# Designing a minibinder against the strand edge of an Ig-like domain

A protein surface rich in glycine, alanine and serine poses an awkward chemical problem: it offers plenty of backbone for hydrogen bonding, but little side-chain bulk to grip. The target here, an Ig-like domain-containing protein, presented such a site, with tryptophans and acidic residues around it.

Target sequence: MVWVEEHTGDGGVASGGAWDKLPTILTVACEGGGDVQVTMQSQGTEVAAFSVGCPAGTAGTGSVAMEAGIVRPGSFTITVDASSQNVRWSLTVTQPE

Starting minibinder, 68 residues: RHFYNYKYIEKKPVTDSKGNEIYAEFIDYYDEDDPKKDFAFIINKDDFKKGEEYSFTFDGEIYKFKIN

Predicted complex (target, then binder):
């Protein structure tokens, strides 16, 4: 499990330890007015892409579930492209049994 | 289901395509039930350039990433 506490503006995450025998859930929350575009790559292959609206007064959330086998063993990267520097975001990556 | 007991946060270098080092936030997640530690590098736009590829080595493995 990876969780990234609140960050502002564009960012990215590089991590390892994925297991291909479990599904993978990527969840992003954001706020501050605008949106974020989120992409995830596993071993160089894009396995998820989605956007999340980021209201000014409350958090927006979005998630994607990937079946077992989609995320390959080991490393992955996640890119968060924020529409403005004022957008704050957080994310989690889980592999529930 | 993994349950993480705690995390370490520190600054560690990542390398751009020209060999320059940029320090990024490194998070090491600890799980007593899984001896292999999970980790994350957090990269803010203030620390790197859009479109630039960055790399680092962790536990003998090379990771590459880019923010568009």
């Amino acid at each position: 499990m990876v969780w990234v506490e609140e960050h502002t503006g564009d960012g990215g995450v590089a991590s390892g330890g994925a297991w291909d025998k479990l599904p993978t859930i990527l969840t992003v929350a954001c706020e501050g007015g605008g949106d974020v575009q989120v992409t995830m790559q596993s071993q160089g292959t894009e396995v998820a892409a989605f956007s999340v609206g980021c209201p000014a007064g409350t958090a927006g959330t979005g998630s994607v579930a990937m079946e077992a086998g989609i995320v390959r063993p080991g490393s992955f990267t996640i890119t968060v492209d924020a529409s403005s520097q004022n957008v704050r975001w957080s994310l989690t990556v889980t592999q529930p049994e | 289901r993994h349950f993480y007991n705690y995390k370490y946060i520190e600054k560690k270098p990542v390398t751009d395509s020209k060999g320059n080092e940029i320090y990024a936030e490194f998070i090491d997640y600890y799980d007593e039930d899984d001896p292999k530690k999970d980790f994350a590098f957090i990269i803010n736009k203030d620390d790197f350039k859009k479109g630039e590829e960055y790399s680092f080595t962790f536990d003998g493995e090379i990771y590459k990433f880019k923010i568009n």

All structures and binding effects here came from computational prediction, not from laboratory measurement. Each mutant was made from and compared with the best design up to that point, which I call the template. Substitutions always refer to the binder.

## The target's N-terminus and glycine-rich strand

Y29K+F39H replaced two aromatic residues. The binder's Y29, in a loop, lay against target V2 and W3 and hydrogen-bonded to the W3 backbone. F39, on binder strand 3, covered target S15 and G16 and used its backbone to hydrogen-bond to S15. Once the pair was introduced, the predicted interaction weakened. No reliable binding arrangement emerged. Lost aromatic packing was a plausible cause, though neither substitution could be blamed individually.

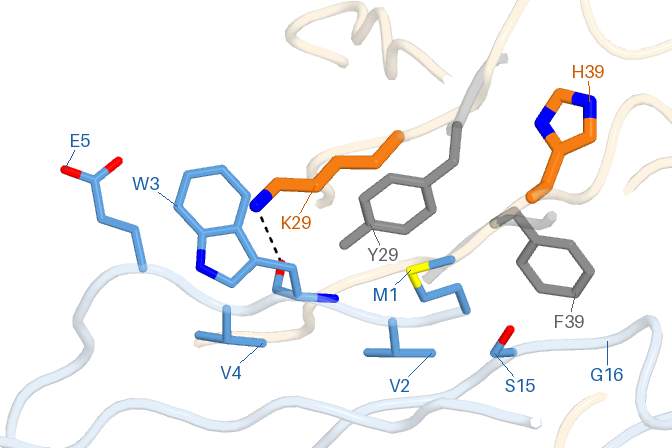
Y29K+F39H near target V2, W3, S15 and G16, with old side chains in gray, new ones in orange and target residues in blue. Only one of the repeated predictions is pictured each time, with dashes for its possible hydrogen bonds; the discussion ignores those that don't recur across predictions.

D38M changed a loop aspartate that hydrogen-bonded to the backbone of target M1. It was roughly binding-neutral in the prediction, and the template stayed as it was. The methionine rested against target M1, V2 and F76, so new nonpolar contact may have offset the lost hydrogen bond.

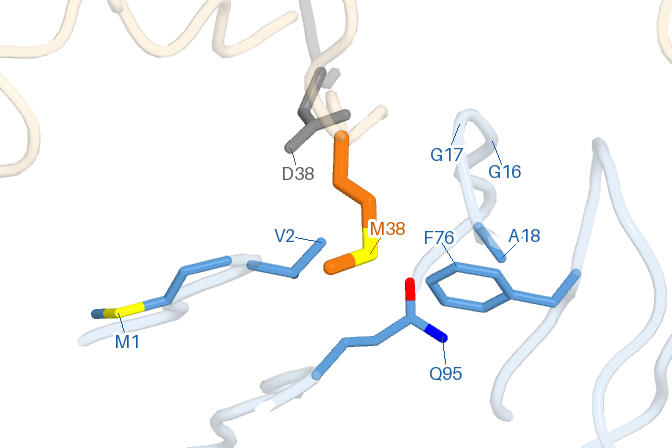
D38M with target M1, V2 and F76 among the surrounding residues.

## Binder strands 4 and 5 and the periphery

F56I altered a strand 4 residue that only grazed target A14. Afterwards, the modelled binder held the target about as tightly as the template did, and the substitution was not kept. Isoleucine made no consistent target contact, suggesting that the ring had contributed little at this stage.

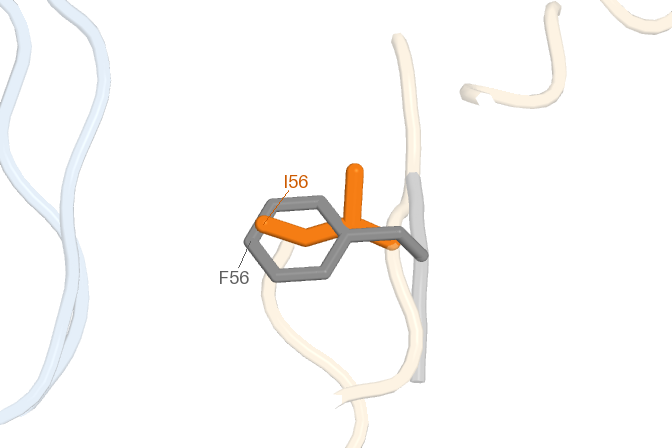
F56I, with the old binder overlaid on the new pose and no target residue close enough to draw.

K7F+F65S removed a loop lysine, which touched target W3 and formed a salt bridge with E5, and a strand 5 phenylalanine, which sat on target A14 and T77. This mutant showed far poorer predicted binding and could not be placed on the target with confidence. Serine probably left the A14 and T77 patch uncovered, but K7F may also have contributed.

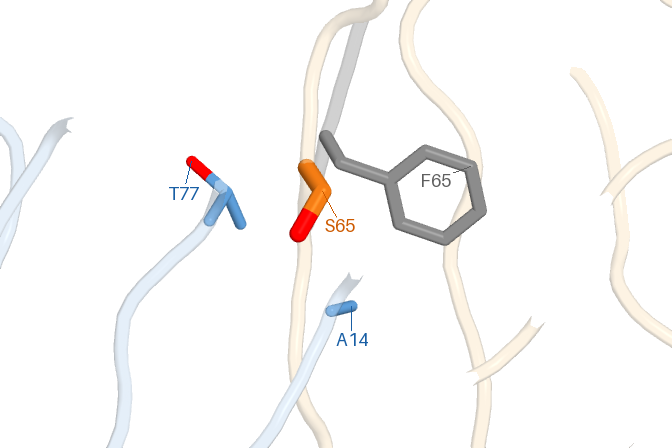
F65S beside target A14 and T77, with the mutant laid onto the earlier design's pose.

V14I added a methylene group at a strand 1 position with no steady target contact. Set against the template, its computed binding was superior, and it became the new template. The isoleucine also stayed clear of the target, while binder Y63 gained contact with target G74. Improved packing within the binder was one possibility, but the contacts gave no direct explanation.

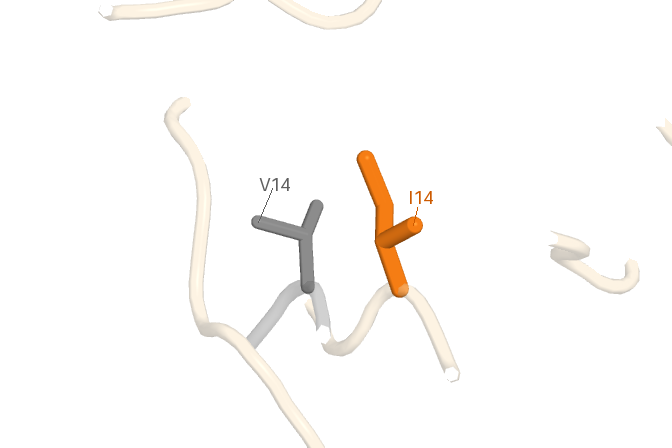
V14I, with no target residue near enough to be shown.

## The paired strands and their flanks

I42H put a polar ring on strand 3, where isoleucine had leaned on target V4. Interaction with the target was predicted to be strongly disfavoured. No dependable pose was found. The neighbouring binder residues F41 and I43 paired backbone to backbone with target A14 and G12, and histidine was presumably a poor fit for a nonpolar contact so close to that pairing.

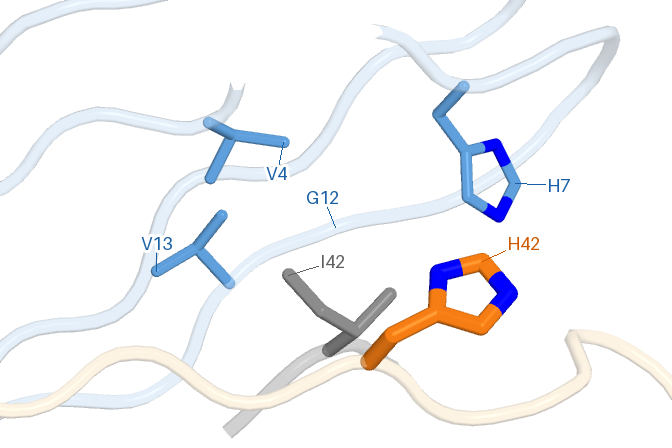
I42H laid onto the earlier design's pose, near target V4, H7, G12 and V13.

F41K changed the residue whose backbone paired with target A14. With lysine in place, the modelled interaction weakened. The backbone hydrogen bond survived, but the binder shifted. Its N44 met target H7, its F56 reached target A14, and its K50 formed a salt bridge with target D81. Meanwhile, binder Y29, D38 and I43 lost their packing on target V2, M1 and G12, respectively. The ring probably helped to seat the binder, and the new contacts apparently did not compensate.

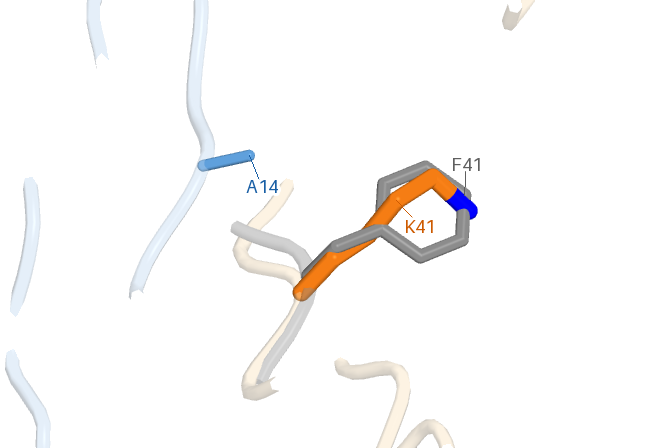
F41K next to target A14.

Y29P removed the tyrosine that lay on target V2 and W3 and bonded to the W3 backbone. It was a large loss for predicted binding, leaving no well-defined complex. Proline has neither the aromatic face nor the hydroxyl of tyrosine, and its constrained backbone may also have distorted the loop.

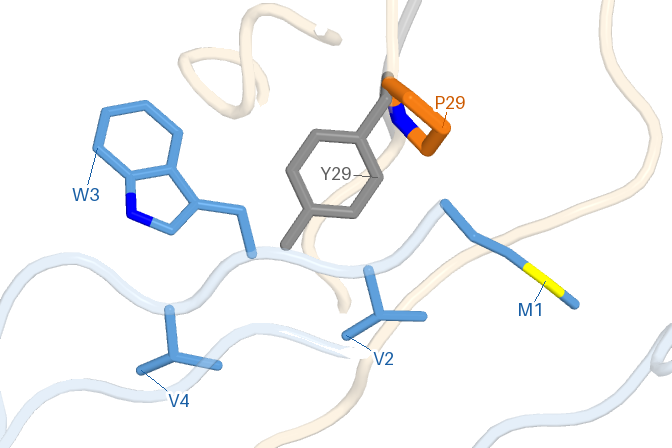
Y29P laid onto the earlier design's pose, beside target M1, V2, W3 and V4.

Y63S+F65L changed strand 5, where Y63 covered target G16, G74 and S75, and F65 covered target A14 and T77. The mutant was predicted to hold the target more loosely than the template did. It adopted a different pose, with the serine just brushing target T77 and the leucine against target G12 and T77. Broad rings likely suited these small target residues better, although the two effects could not be separated.

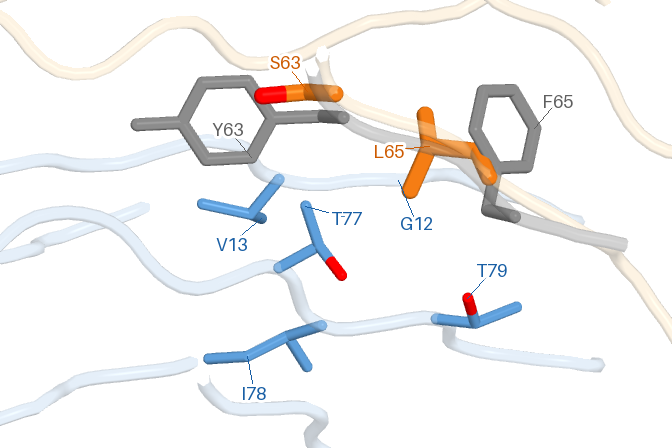
Y63S+F65L near target G12, V13, T77 and T79, with the old binder overlaid on the new pose.

Y29R+I43K introduced two positive charges. Binder Y29 had engaged target V2 and W3, while binder I43 had paired with the backbone of target G12 and lain across G12, V13 and A14. The mutant showed much poorer computed binding, and its placement was uncertain. Charged groups are costly to remove from water, which could have mattered at either position.

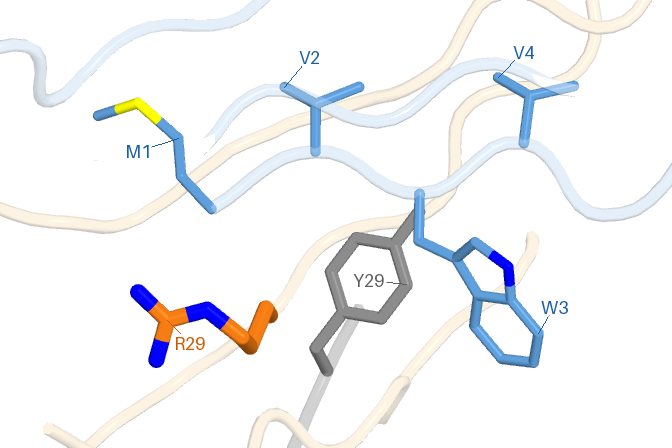
Y29R with target M1, V2, W3 and V4.

F41M put a flexible, nonpolar side chain on the residue paired with target A14. Compared with the template, its predicted binding was far inferior. No trustworthy pose remained. Taken with F41K, this suggested that the position needed the shape or rigidity of the ring, and that hydrophobicity alone was insufficient.

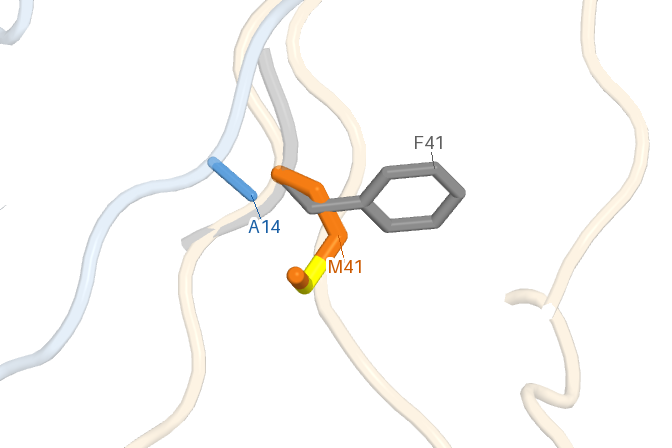
F41M beside target A14.

## Binder strand 3 and the surrounding loops

K36R kept the positive charge at a loop position that had no consistent contact with the target. Interaction was predicted to be favoured, and this mutant became the template, retaining V14I. The arginine settled against target W19. Elsewhere, binder F56 packed against target A14 and binder N68 hydrogen-bonded to the backbone of target G44, while binder K45 lost its packing on target D10. A flat guanidinium group stacks well on tryptophan, which likely explained the advantage over lysine.

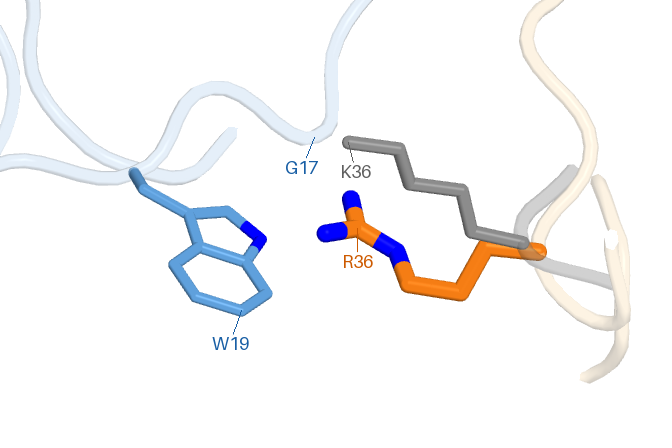
K36R with target G17 and W19.

F39S took away the ring covering target S15 and G16, at a position whose backbone also bonded to S15. Once serine was introduced, the computed interaction weakened sharply, and no convincing docked arrangement was found. Glycine leaves the backbone open for a ring to lie on, and serine was probably too small and polar to fill that role.

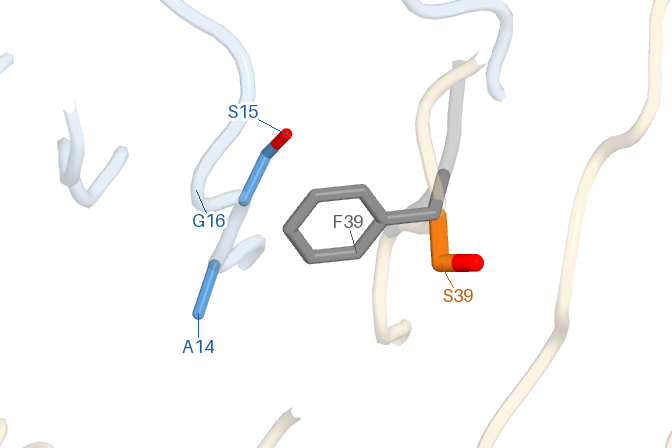
F39S alongside target A14, S15 and G16.

K7N+D34S neutralised two loop residues. Binder K7 had formed a salt bridge with target E5, whereas binder D34 had no steady partner on the target. The pair was a gain for predicted binding and was carried into the template. Neither new side chain made lasting target contact, but binder P35 now touched target W19 and binder R36 hydrogen-bonded to target Q95. Binder A40 lost contact with target V2, and binder N68 lost its bond to target G44. The loop around R36 may have settled more favourably, though neither substitution could take sole credit. The salt bridge to target E5 appeared dispensable in this setting.

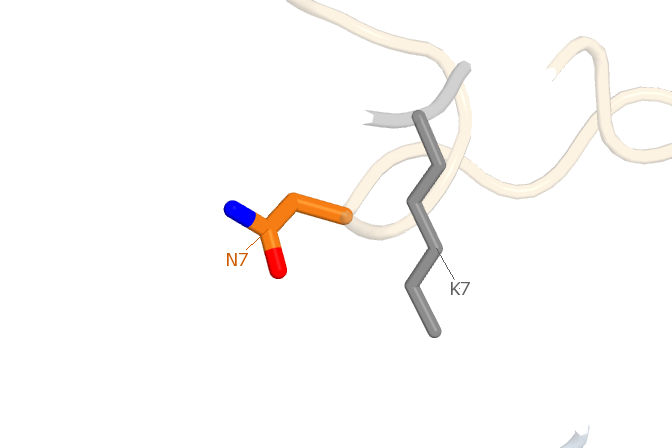
K7N, with the old binder superimposed on the new pose and no target residue within drawing range.

I14V+R36K restored two starting residues. Binder I14 had no steady target contact, while binder R36 engaged target W19 and Q95. Afterwards, the modelled binder held on far more loosely than the template did. The valine made no consistent contact, and the lysine merely skimmed target G17, W19 and Q95. Binder P35 came off target W19 and binder F56 off target A14, although a close approach of like charges, binder D46 and target D10, also disappeared. The result agreed with the earlier single substitutions and supported a role for arginine stacking, without showing how much each reversal cost.

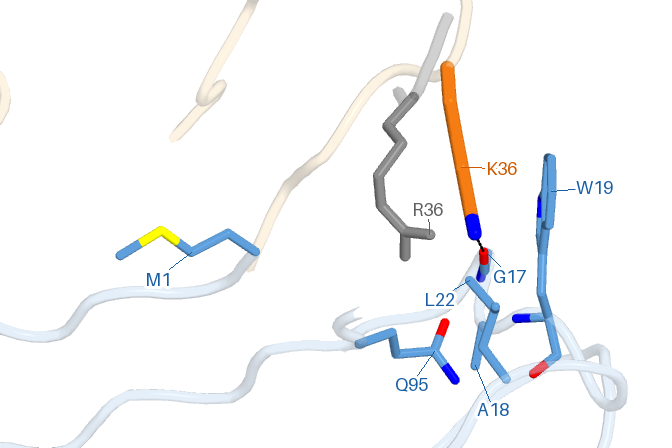
R36K among target residues including G17, W19 and Q95.

P35Y+F39N replaced the proline resting on target W19 and the phenylalanine over target S15 and G16. The mutant showed far poorer binding in the prediction. The tyrosine found no stable contact. The asparagine kept the backbone bond to target S15, touched G16 and added a hydrogen bond to the G16 backbone. Binder R36 also bonded to the backbone of target G17, and binder A40 and I42 gained packing on target V2 and V4, while binder F56 left target A14. These additions apparently could not replace the proline and ring packing. The F39S result made F39N a suspect, but P35Y may have shared the blame.

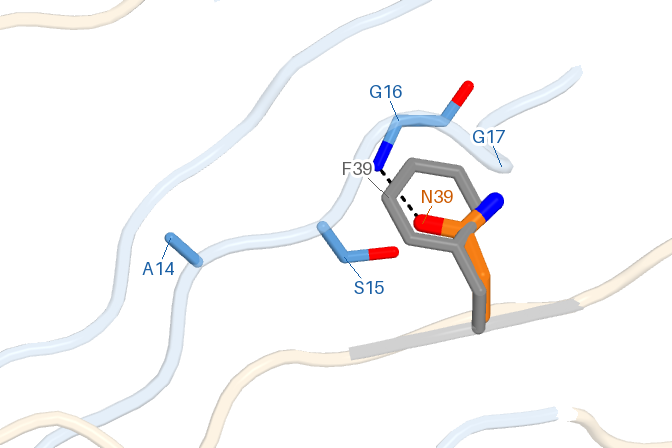
F39N with target A14, S15, G16 and G17.

R36T+K45H removed the arginine that engaged target W19 and Q95, together with a lysine that by then formed a salt bridge with target D81. Set against the template, its expected binding was far inferior. Threonine still touched target W19 but made no bond to Q95. Histidine gave up the salt bridge, lying against target D10 and G11 and bonding to the G11 backbone. Binder K37 gained a backbone pairing with target G17, binder A40 met target V2, and binder D46 no longer crowded target D10. Losing the guanidinium contacts, the salt bridge or both probably outweighed those changes.

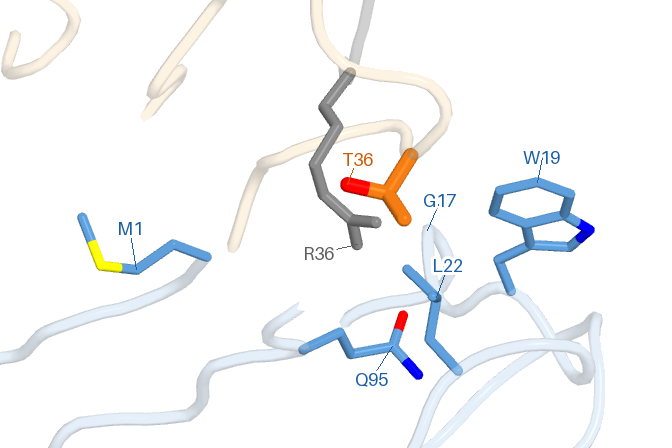
R36T near target G17, W19, L22 and Q95.

## The whole interface

The best design overall carried K7N+V14I+D34S+K36R. Its predicted binding was far better than that of the starting design, and its interface was modelled with confidence.

Final sequence: RHFYNYNYIEKKPITDSKGNEIYAEFIDYYDEDSPRKDFAFIINKDDFKKGEEYSFTFDGEIYKFKIN

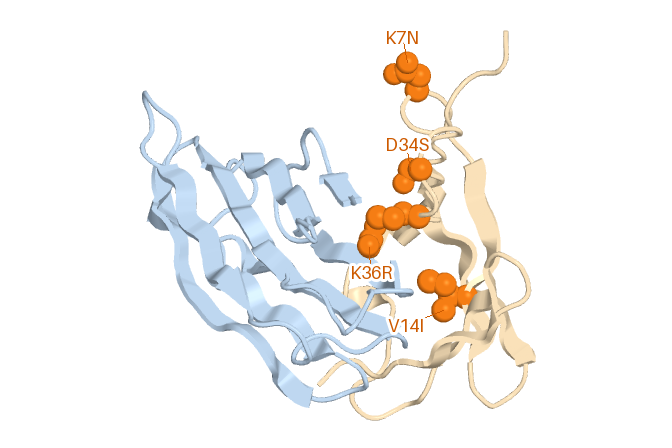
The final complex, with the target in pale blue, the binder in pale orange and side chains that differ from the start as orange spheres.

The predictions favoured a binder strand paired with target G12 and A14 through the backbones of I43 and F41, with aromatic residues around it. Single substitutions gave the clearest support for binder F39 over target S15 and G16, binder Y29 on target V2 and W3, and phenylalanine and isoleucine at binder positions 41 and 42. Support for keeping binder I43, the rings of Y63 and F65, P35 and the charge of K45 was less direct, since those were changed only in pairs.

At the rim, the predictions favoured arginine at binder position 36, reaching target W19 and Q95. They also favoured I14 and the N7 and S34 pair, binder residues that made no steady target contact. What they disfavoured was trading the central rings and nonpolar side chains for small, charged or flexible ones, even when the trade brought a new hydrogen bond or salt bridge.